The starting design is a 72-residue minibinder that lays its third helix along a largely helical site on a DUF5082 domain-containing protein from Enterococcus.

Target: MTPEEKRRSYQMIEDNYYQEKRRINQQQQHVSAEIQRFRQQTNQLVDKVAYFTRNDTWDKRMFHHQIATSLDEVKRTENRFVSILEETEQAMRKNYRKEIEKLEEMARMDL

Starting binder: MKVIKKLNKKMKKVFKLMKGRNAYLEKLYEKYISIEESGGFNSKEFKVVIFMLEFFLFKSELKERLRKILKS

In silico complex, binder last:
């Protein structure tokens, strides 16, 4: 392997890794933004219901139970999606190291 | 302005997605239909039913958007 071929191979491996890392970071940011948007919409809904029923003795216990249950479900969904993205990043980091080690092994064999 | 027509289409979508999975949602949808058929659109009870069905729609849409983010 020539020094030029070695240099190009390192650059290609690095460019691919950092491009995929950037994509995962963007996915993480989008997940967080969507969850925050949902929580804001939920708070606005709760406020609307409180306002419309402010002069009534209407029993809101089931309404509040369903909101709480749904927020718990969304939190578990968020945790699951975050874990998937973290596992993906770890797998890509392992692949990056493996490709670097393979390239270095090939360079040593050219002796 | 007929806000109810837009909600009727959205409510059918929510009901189709949640059918058999949430007894509370099924009761809300039945109540929505009953109030719609009787012309009780201005009651506070109907407003709360609409708000809850809209909330379940928000949740369904969130889950769909999250899945698309992971597959992008």
């Amino acid at each position: 392997m020539t020094p030029e071929e070695k240099r190009r191979s390192y650059q290609m491996i690095e460019d691919n890794y950092y491009q995929e890392k950037r994509r995962i970071n963007q996915q993480q940011q989008h997940v967080s933004a969507e969850i925050q948007r949902f929580r804001q919409q939920t708070n606005q809904l709760v406020d609307k219901v409180a306002y419309f029923t402010r002069n009534d003795t209407w029993d809101k216990r089931m309404f509040h139970h369903q909101i709480a249950t749904s927020l718990d479900e969304v939190k578990r969904t968020e945790n699951r999606f975050v874990s998937i993205l973290e596992e993906t990043e770890q797998a890509m980091r392992k692949n990056y190291r493996k490709e670097i080690e393979k390239l270095e092994e090939m360079a040593r064999m050219d002796l | 302005m007929k806000v109810i027509k837009k909600l009727n289409k959205k409510m059918k979508k929510v009901f189709k997605l949640m059918k058999g999975r949430n007894a509370y949602l099924e009761k809300l949808y039945e109540k929505y239909i009953s109030i719609e058929e009787s012309g009780g659109f201005n009651s506070k009870e109907f407003k709360v039913v609409i708000f809850m069905l809209e909330f379940f729609l928000f949740k369904s849409e969130l889950k769909e958007r999250l899945r698309k983010i992971l597959k992008s």

The binder's Phe51, Phe55, Leu62 and Leu66 form a nonpolar stripe against the target, flanked by salt bridges. All structures and binding effects here are computed predictions, not measurements. Each round alters the template, the best design so far.

## Round 1: position 65

The binder's Arg65 pairs with target Glu34, close to the like-charged target Arg37. Is R65K a predicted improvement or a regression? Neither; it performs on par. Lysine keeps the salt bridge, and easing the repulsion brings no evident gain.

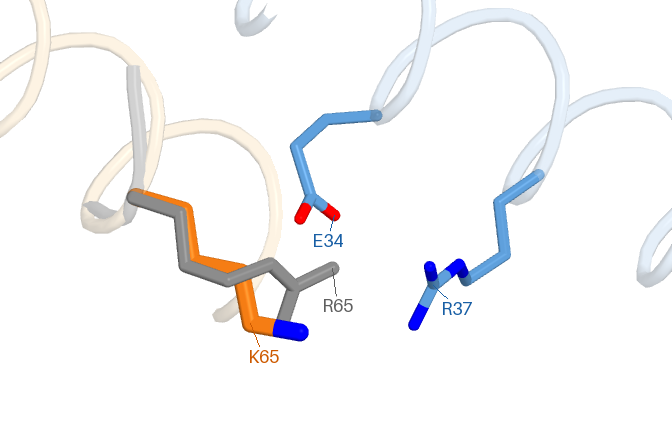
R65K beside target Glu34 and Arg37, with the old side chain gray, the new one orange and target residues blue. Throughout, dashed lines are the polar contacts of just the one model drawn; the description keeps to bonds found in a majority of the models.

## Round 2: position 58

The binder's Phe58 rests on target Phe38 and Gln41. Would F58V make the modelled complex more or less stable? About equally stable. Valine reaches only Phe38, suggesting that the large ring is dispensable.

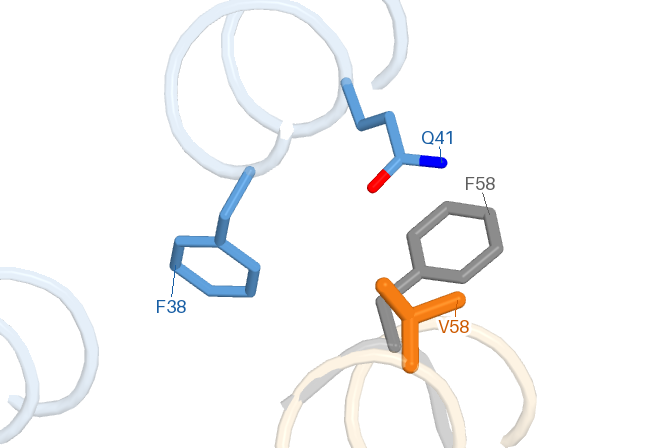
F58V with target Phe38 and Gln41.

## Round 3: positions 4, 51 and 69

In the binder, Ile4 has no lasting target contact, Phe51 meets target Leu45, Lys48, Val49 and Phe52, and Ile69 meets target Gln27, His30 and Val31. What happens to predicted binding with I4M + F51L + I69N? It is roughly unchanged. Leu51 loses only Val49, while Asn69 loses Val31 but keeps a backbone hydrogen bond to Gln27.

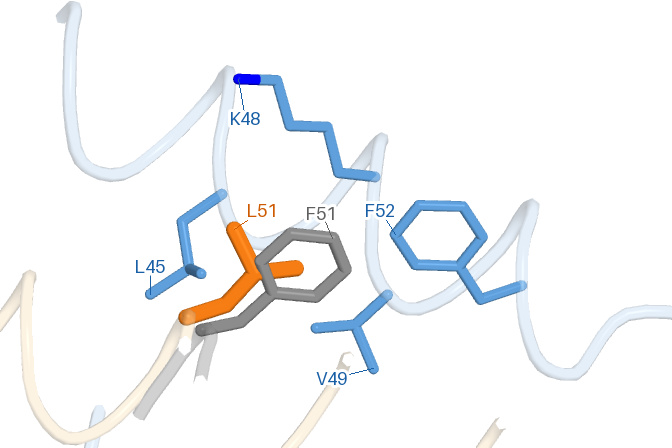
F51L with target Leu45, Lys48, Val49 and Phe52.

## Round 4: position 72

The binder's Ser72 makes backbone hydrogen bonds with target Arg23 and Gln27. How does S72D alter the computed interaction? It stays much the same. Aspartate only grazes those residues, so these terminal bonds probably contribute little.

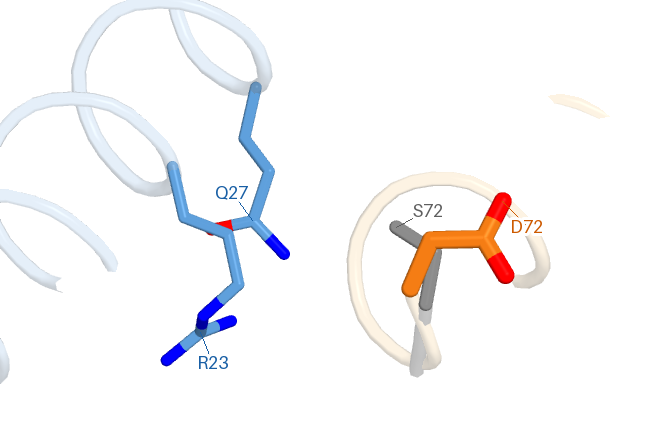
S72D with target Arg23 and Gln27.

## Round 5: positions 56, 59 and 70

The binder's Phe56 brushes target Gln66 and Ser70. Its Lys59 lies against target Phe38 and Val74, hydrogen-bonds to Ser70 and pairs with Glu73, while its Leu70 covers target Phe81, Ile84 and Leu85. Is F56T + K59P + L70E predicted to bind worse? Yes, far worse, and no reliable bound arrangement emerges. Proline may disrupt the binding helix, but the three changes cannot be separated.

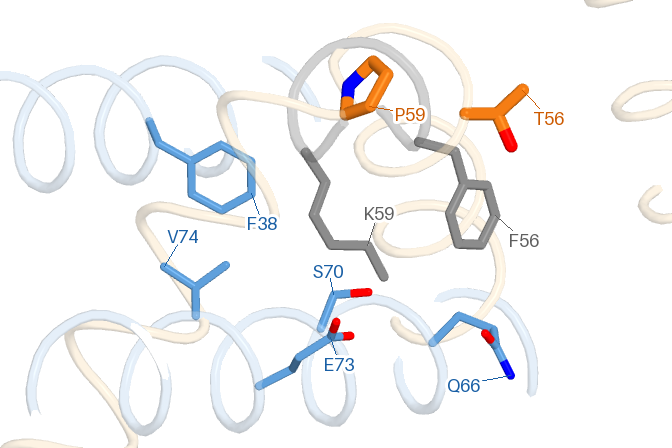
K59P and F56T laid onto the earlier pose, with target Phe38, Gln66, Ser70, Glu73 and Val74.

## Round 6: positions 59, 66 and 69

The binder's Lys59 pairs with target Glu73, Leu66 touches target Val31 and Phe81, and Ile69 bonds to target Gln27. Before ordering K59R + L66F + I69A, should we expect better or worse binding? Much worse. Arg59 keeps the polar bonds and Phe66 reaches more of the target, but Ala69 retains only target His30. Lost packing at position 69 or crowding from the larger residues could be responsible.

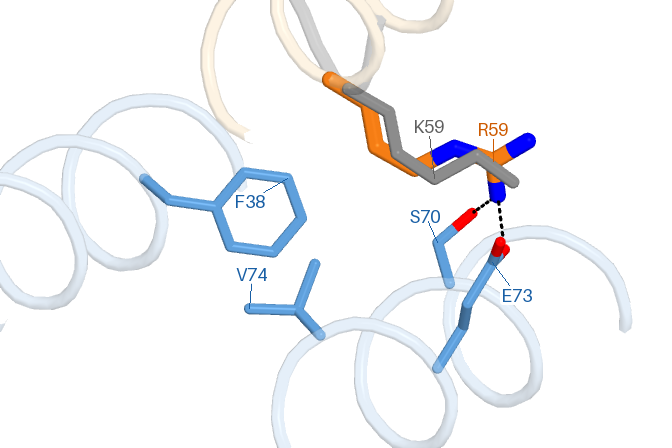
K59R with target Phe38, Ser70, Glu73 and Val74.

## Round 7: position 18

The binder's Met18, in the first helix, has no lasting target contact. Is M18R a predicted improvement or a regression? An improvement, and it enters the template. Arg18 also stays clear of the target, but binder Asn22 gains a hydrogen bond to target Gln66, binder Tyr24 reaches target Phe63, and binder Val48 reaches target Thr53. The effect seems indirect, perhaps a shift in how the helices settle.

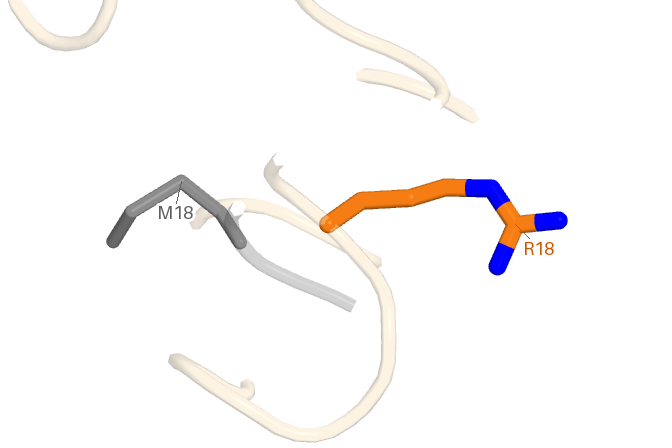
M18R, with the old binder laid onto the new pose and no target residue close enough to draw.

## Round 8: positions 63, 66 and 71

The binder's Lys63 pairs with target Glu73, Leu66 touches target Val31, Ile35 and Phe81, and Lys71 has no steady partner. Would K63Y + L66F + K71L make the modelled complex more or less stable? Less stable. Both new rings reach target Thr77, but the salt bridge and the three contacts gained in round 7 disappear, which may outweigh the extra packing.

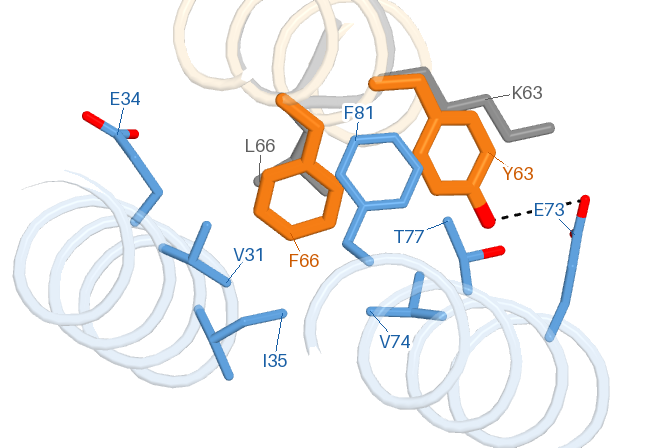
L66F and K63Y with target Val31, Ile35, Glu73, Val74, Thr77 and Phe81.

## Round 9: position 59

The binder's Lys59 lies against target Phe38 and bonds to target Ser70 and Glu73. What happens to predicted binding with K59M? It weakens. Methionine supplies a similar nonpolar stalk but forms neither bond, suggesting that lysine's charged tip is useful here.

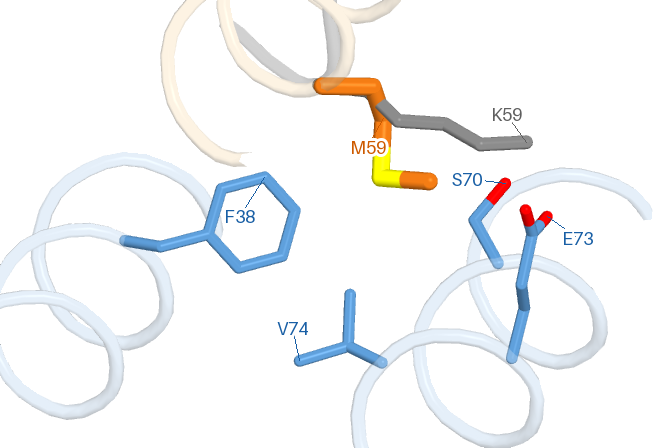
K59M with target Phe38, Ser70, Glu73 and Val74.

## Round 10: position 55

The binder's Phe55 sits among target Phe38, Thr42, Leu45, Ile67 and Ser70. How does F55L alter the computed interaction? It is diminished. Leucine picks up target Gln66 but loses Phe38, Thr42 and Leu45, apparently too small to span the site.

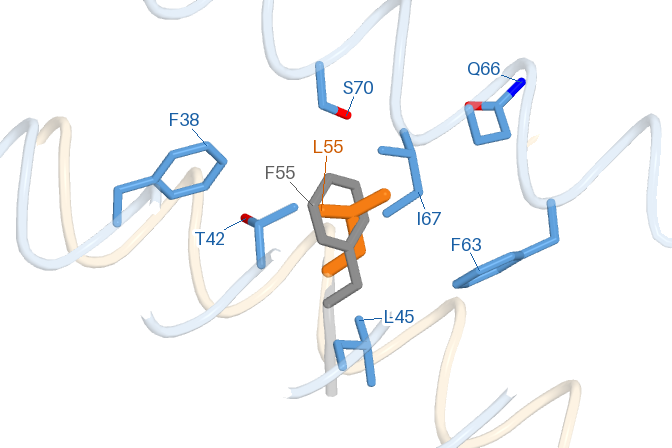
F55L with target Phe38, Thr42, Leu45, Gln66, Ile67 and Ser70.

## Round 11: positions 55, 62 and 65

Next to Phe55 and its pocket, the binder's Leu62 touches target Glu34, Ile35, Phe38 and Val74, and its Arg65 pairs with Glu34. Is F55Y + L62M + R65Y predicted to bind worse? Yes. Tyr55 keeps the ring's contacts and adds a hydrogen bond to target Thr42, but Met62 loses Glu34 and Ile35, and Tyr65 drops the salt bridge. A poorer fit at position 62 is one possible cause.

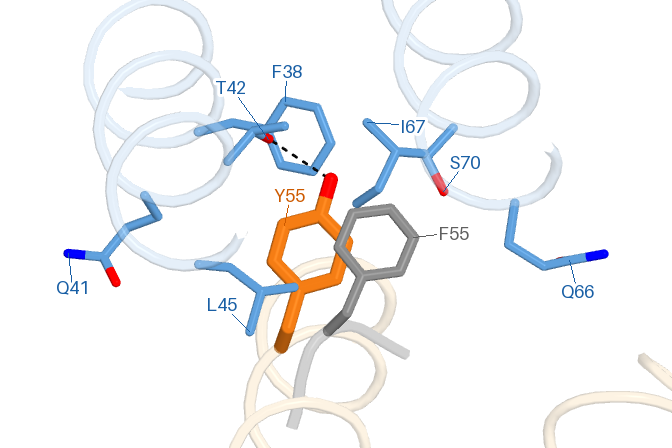
F55Y with target Phe38, Thr42, Leu45, Ile67 and Ser70.

## Round 12: position 59

The binder's Lys59 still pairs with target Glu73. Should we expect better or worse binding from K59E? Worse. Glutamate keeps the hydrogen bond to target Ser70 but puts a negative charge beside Glu73, a plausible cost in this template.

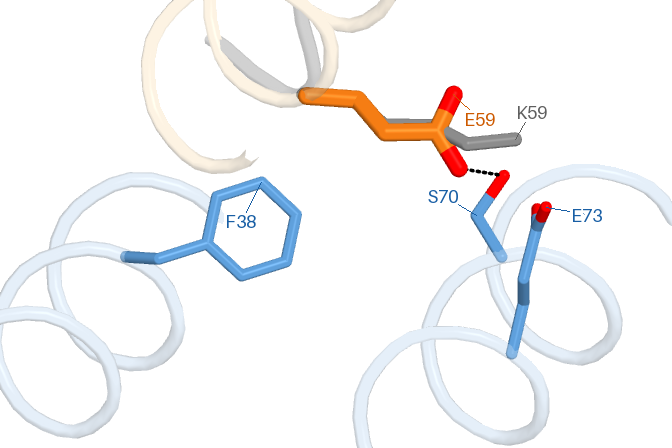
K59E with target Phe38, Ser70 and Glu73.

## Round 13: positions 58, 65 and 70

The binder's Phe58 touches target Phe38, Gln41 and Leu45, Arg65 lies by target Glu34 and Arg37, and Leu70 covers target Phe81, Ile84 and Leu85. Is F58L + R65I + L70R a predicted improvement or a regression? An improvement, and all three enter the template. Leu58 keeps its partners, Ile65 leans on Glu34 with neither salt bridge nor repulsion, and Arg70 retains only Phe81. Binder Val49 and Glu54 newly reach target Trp58 and Leu45, respectively. No single change can take the credit.

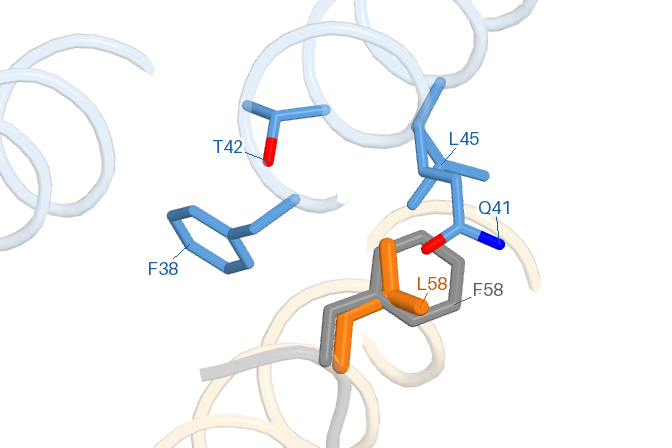
F58L with target Phe38, Gln41, Thr42 and Leu45.

## Round 14: positions 58, 66 and 67

The binder's Leu58 touches target Phe38, Gln41 and Leu45, Leu66 touches target Val31 and Phe81, and Arg67 has no steady partner. Would L58V + L66F + R67K make the modelled complex more or less stable? About equally stable. Val58 loses Leu45, and Phe66 trades Val31 for target Ile35 and Thr77. A ring at position 66 can apparently be accommodated.

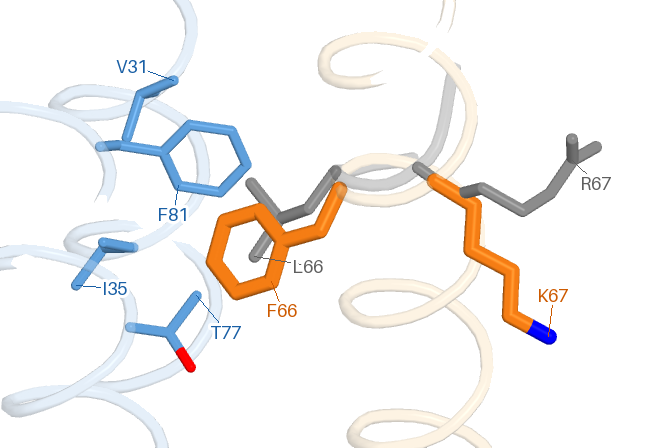
L66F and R67K with target Val31, Ile35, Thr77 and Phe81.

## Round 15: positions 59, 63 and 69

The binder's Lys59 and Lys63 both pair with target Glu73, and Ile69 meets target Gln27, His30 and Val31. What happens to predicted binding with K59E + K63Y + I69N? It weakens. Asn69 loses His30, and both salt bridges vanish, so leaving Glu73 unpaired may be the cost.

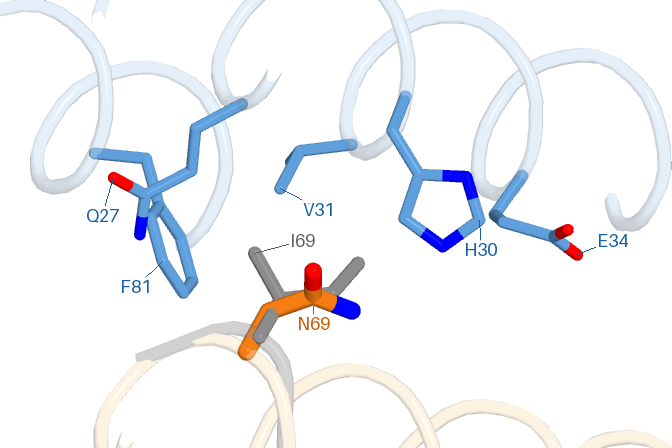
I69N with target Gln27, His30 and Val31.

## Round 16: position 45

The binder's Glu45 rests against target Trp58. How does E45V alter the computed interaction? It is greatly diminished, with no dependable docked structure. One lost contact hardly explains this; valine, a poorer helix former, may unsettle this end of the binding helix.

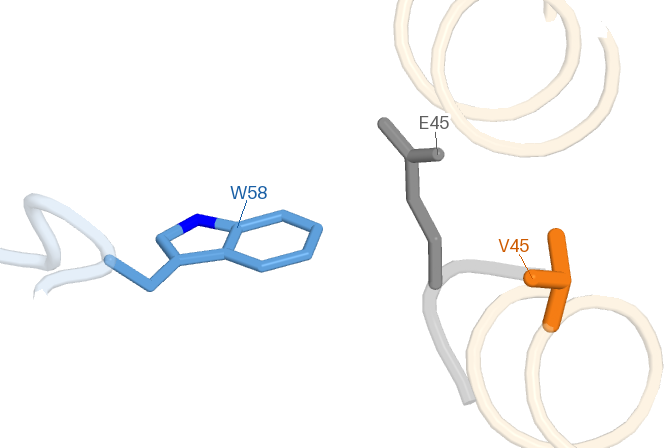
E45V laid onto the earlier pose, with target Trp58.

## Round 17: position 59

The binder's Lys59 bonds to target Ser70 and Glu73. Is K59E predicted to bind worse in the current template? No, about the same. Glutamate again keeps the Ser70 bond and sits near Glu73, while binder Phe55 gains target Phe63. The contacts do not clearly explain the difference from round 12, but the lysine's value seems to depend on its background.

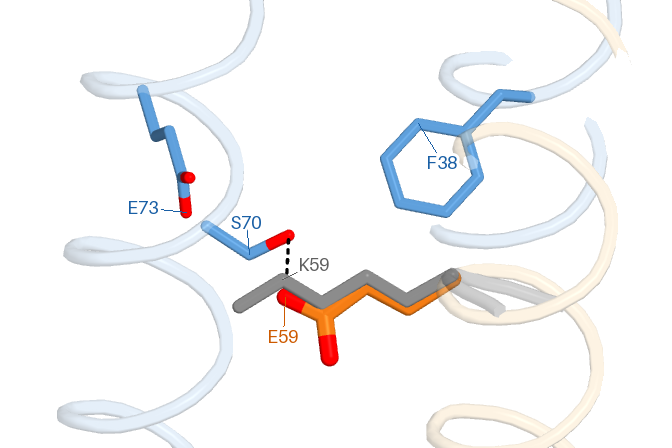
K59E with target Phe38, Ser70 and Glu73.

## Round 18: position 51

The binder's Phe51 touches target Leu45, Lys48 and Phe52. Should we expect better or worse binding from F51L? Neither; it is about the same. Leucine swaps Leu45 for target Val49, suggesting, as in round 3, that a smaller nonpolar side chain suffices.

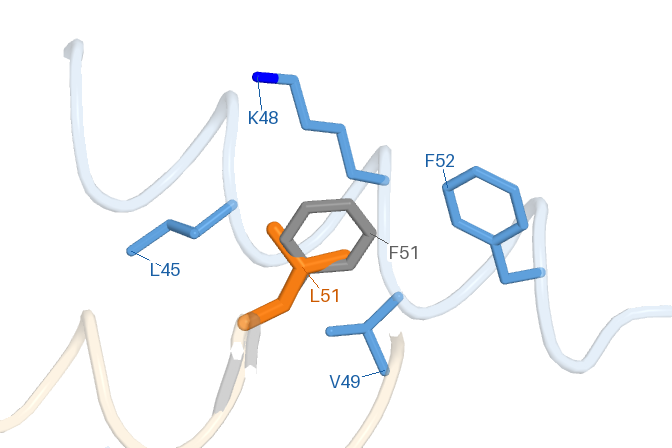
F51L with target Leu45, Lys48, Val49 and Phe52.

## What the target wants

The best design carries M18R + F58L + R65I + L70R. It is predicted to bind far better than the start, with a confidently modelled interface.

Final binder: MKVIKKLNKKMKKVFKLRKGRNAYLEKLYEKYISIEESGGFNSKEFKVVIFMLEFFLLKSELKEILRKIRKS

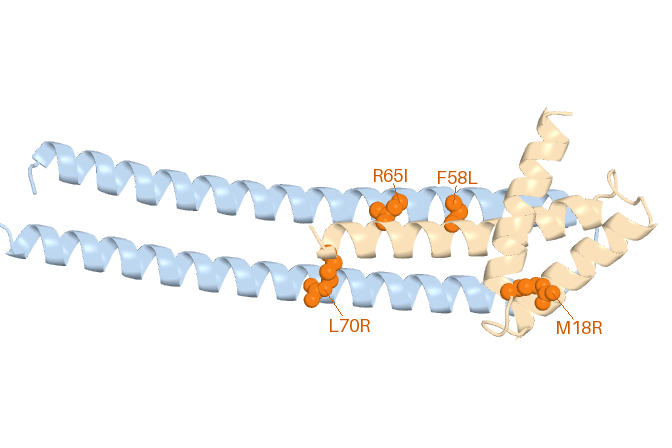
The final complex, with the target pale blue, the binder pale orange and side chains that differ from the start as orange spheres.

The predictions favor an unbroken helix with a nonpolar face. On the binder, that means phenylalanine at position 55, spanning target Phe38 to Ile67, with Leu62, Leu66 and Ile69 continuing toward target Val31 and Phe81. Binder positions 51 and 58 accept smaller nonpolar residues. Lysines at 59 and 63 suit target Glu73, although Lys59 is not needed in every template.

The models also favor keeping binder Glu45 by target Trp58, and Arg18 away from the interface, while position 65 can do without its salt bridge. They argue against leucine at 55, methionine at 59 and valine at 45 and, less directly, against a mid-helix proline, alanine at 69 or removing both partners of target Glu73. Extra contacts alone do not ensure better predicted binding.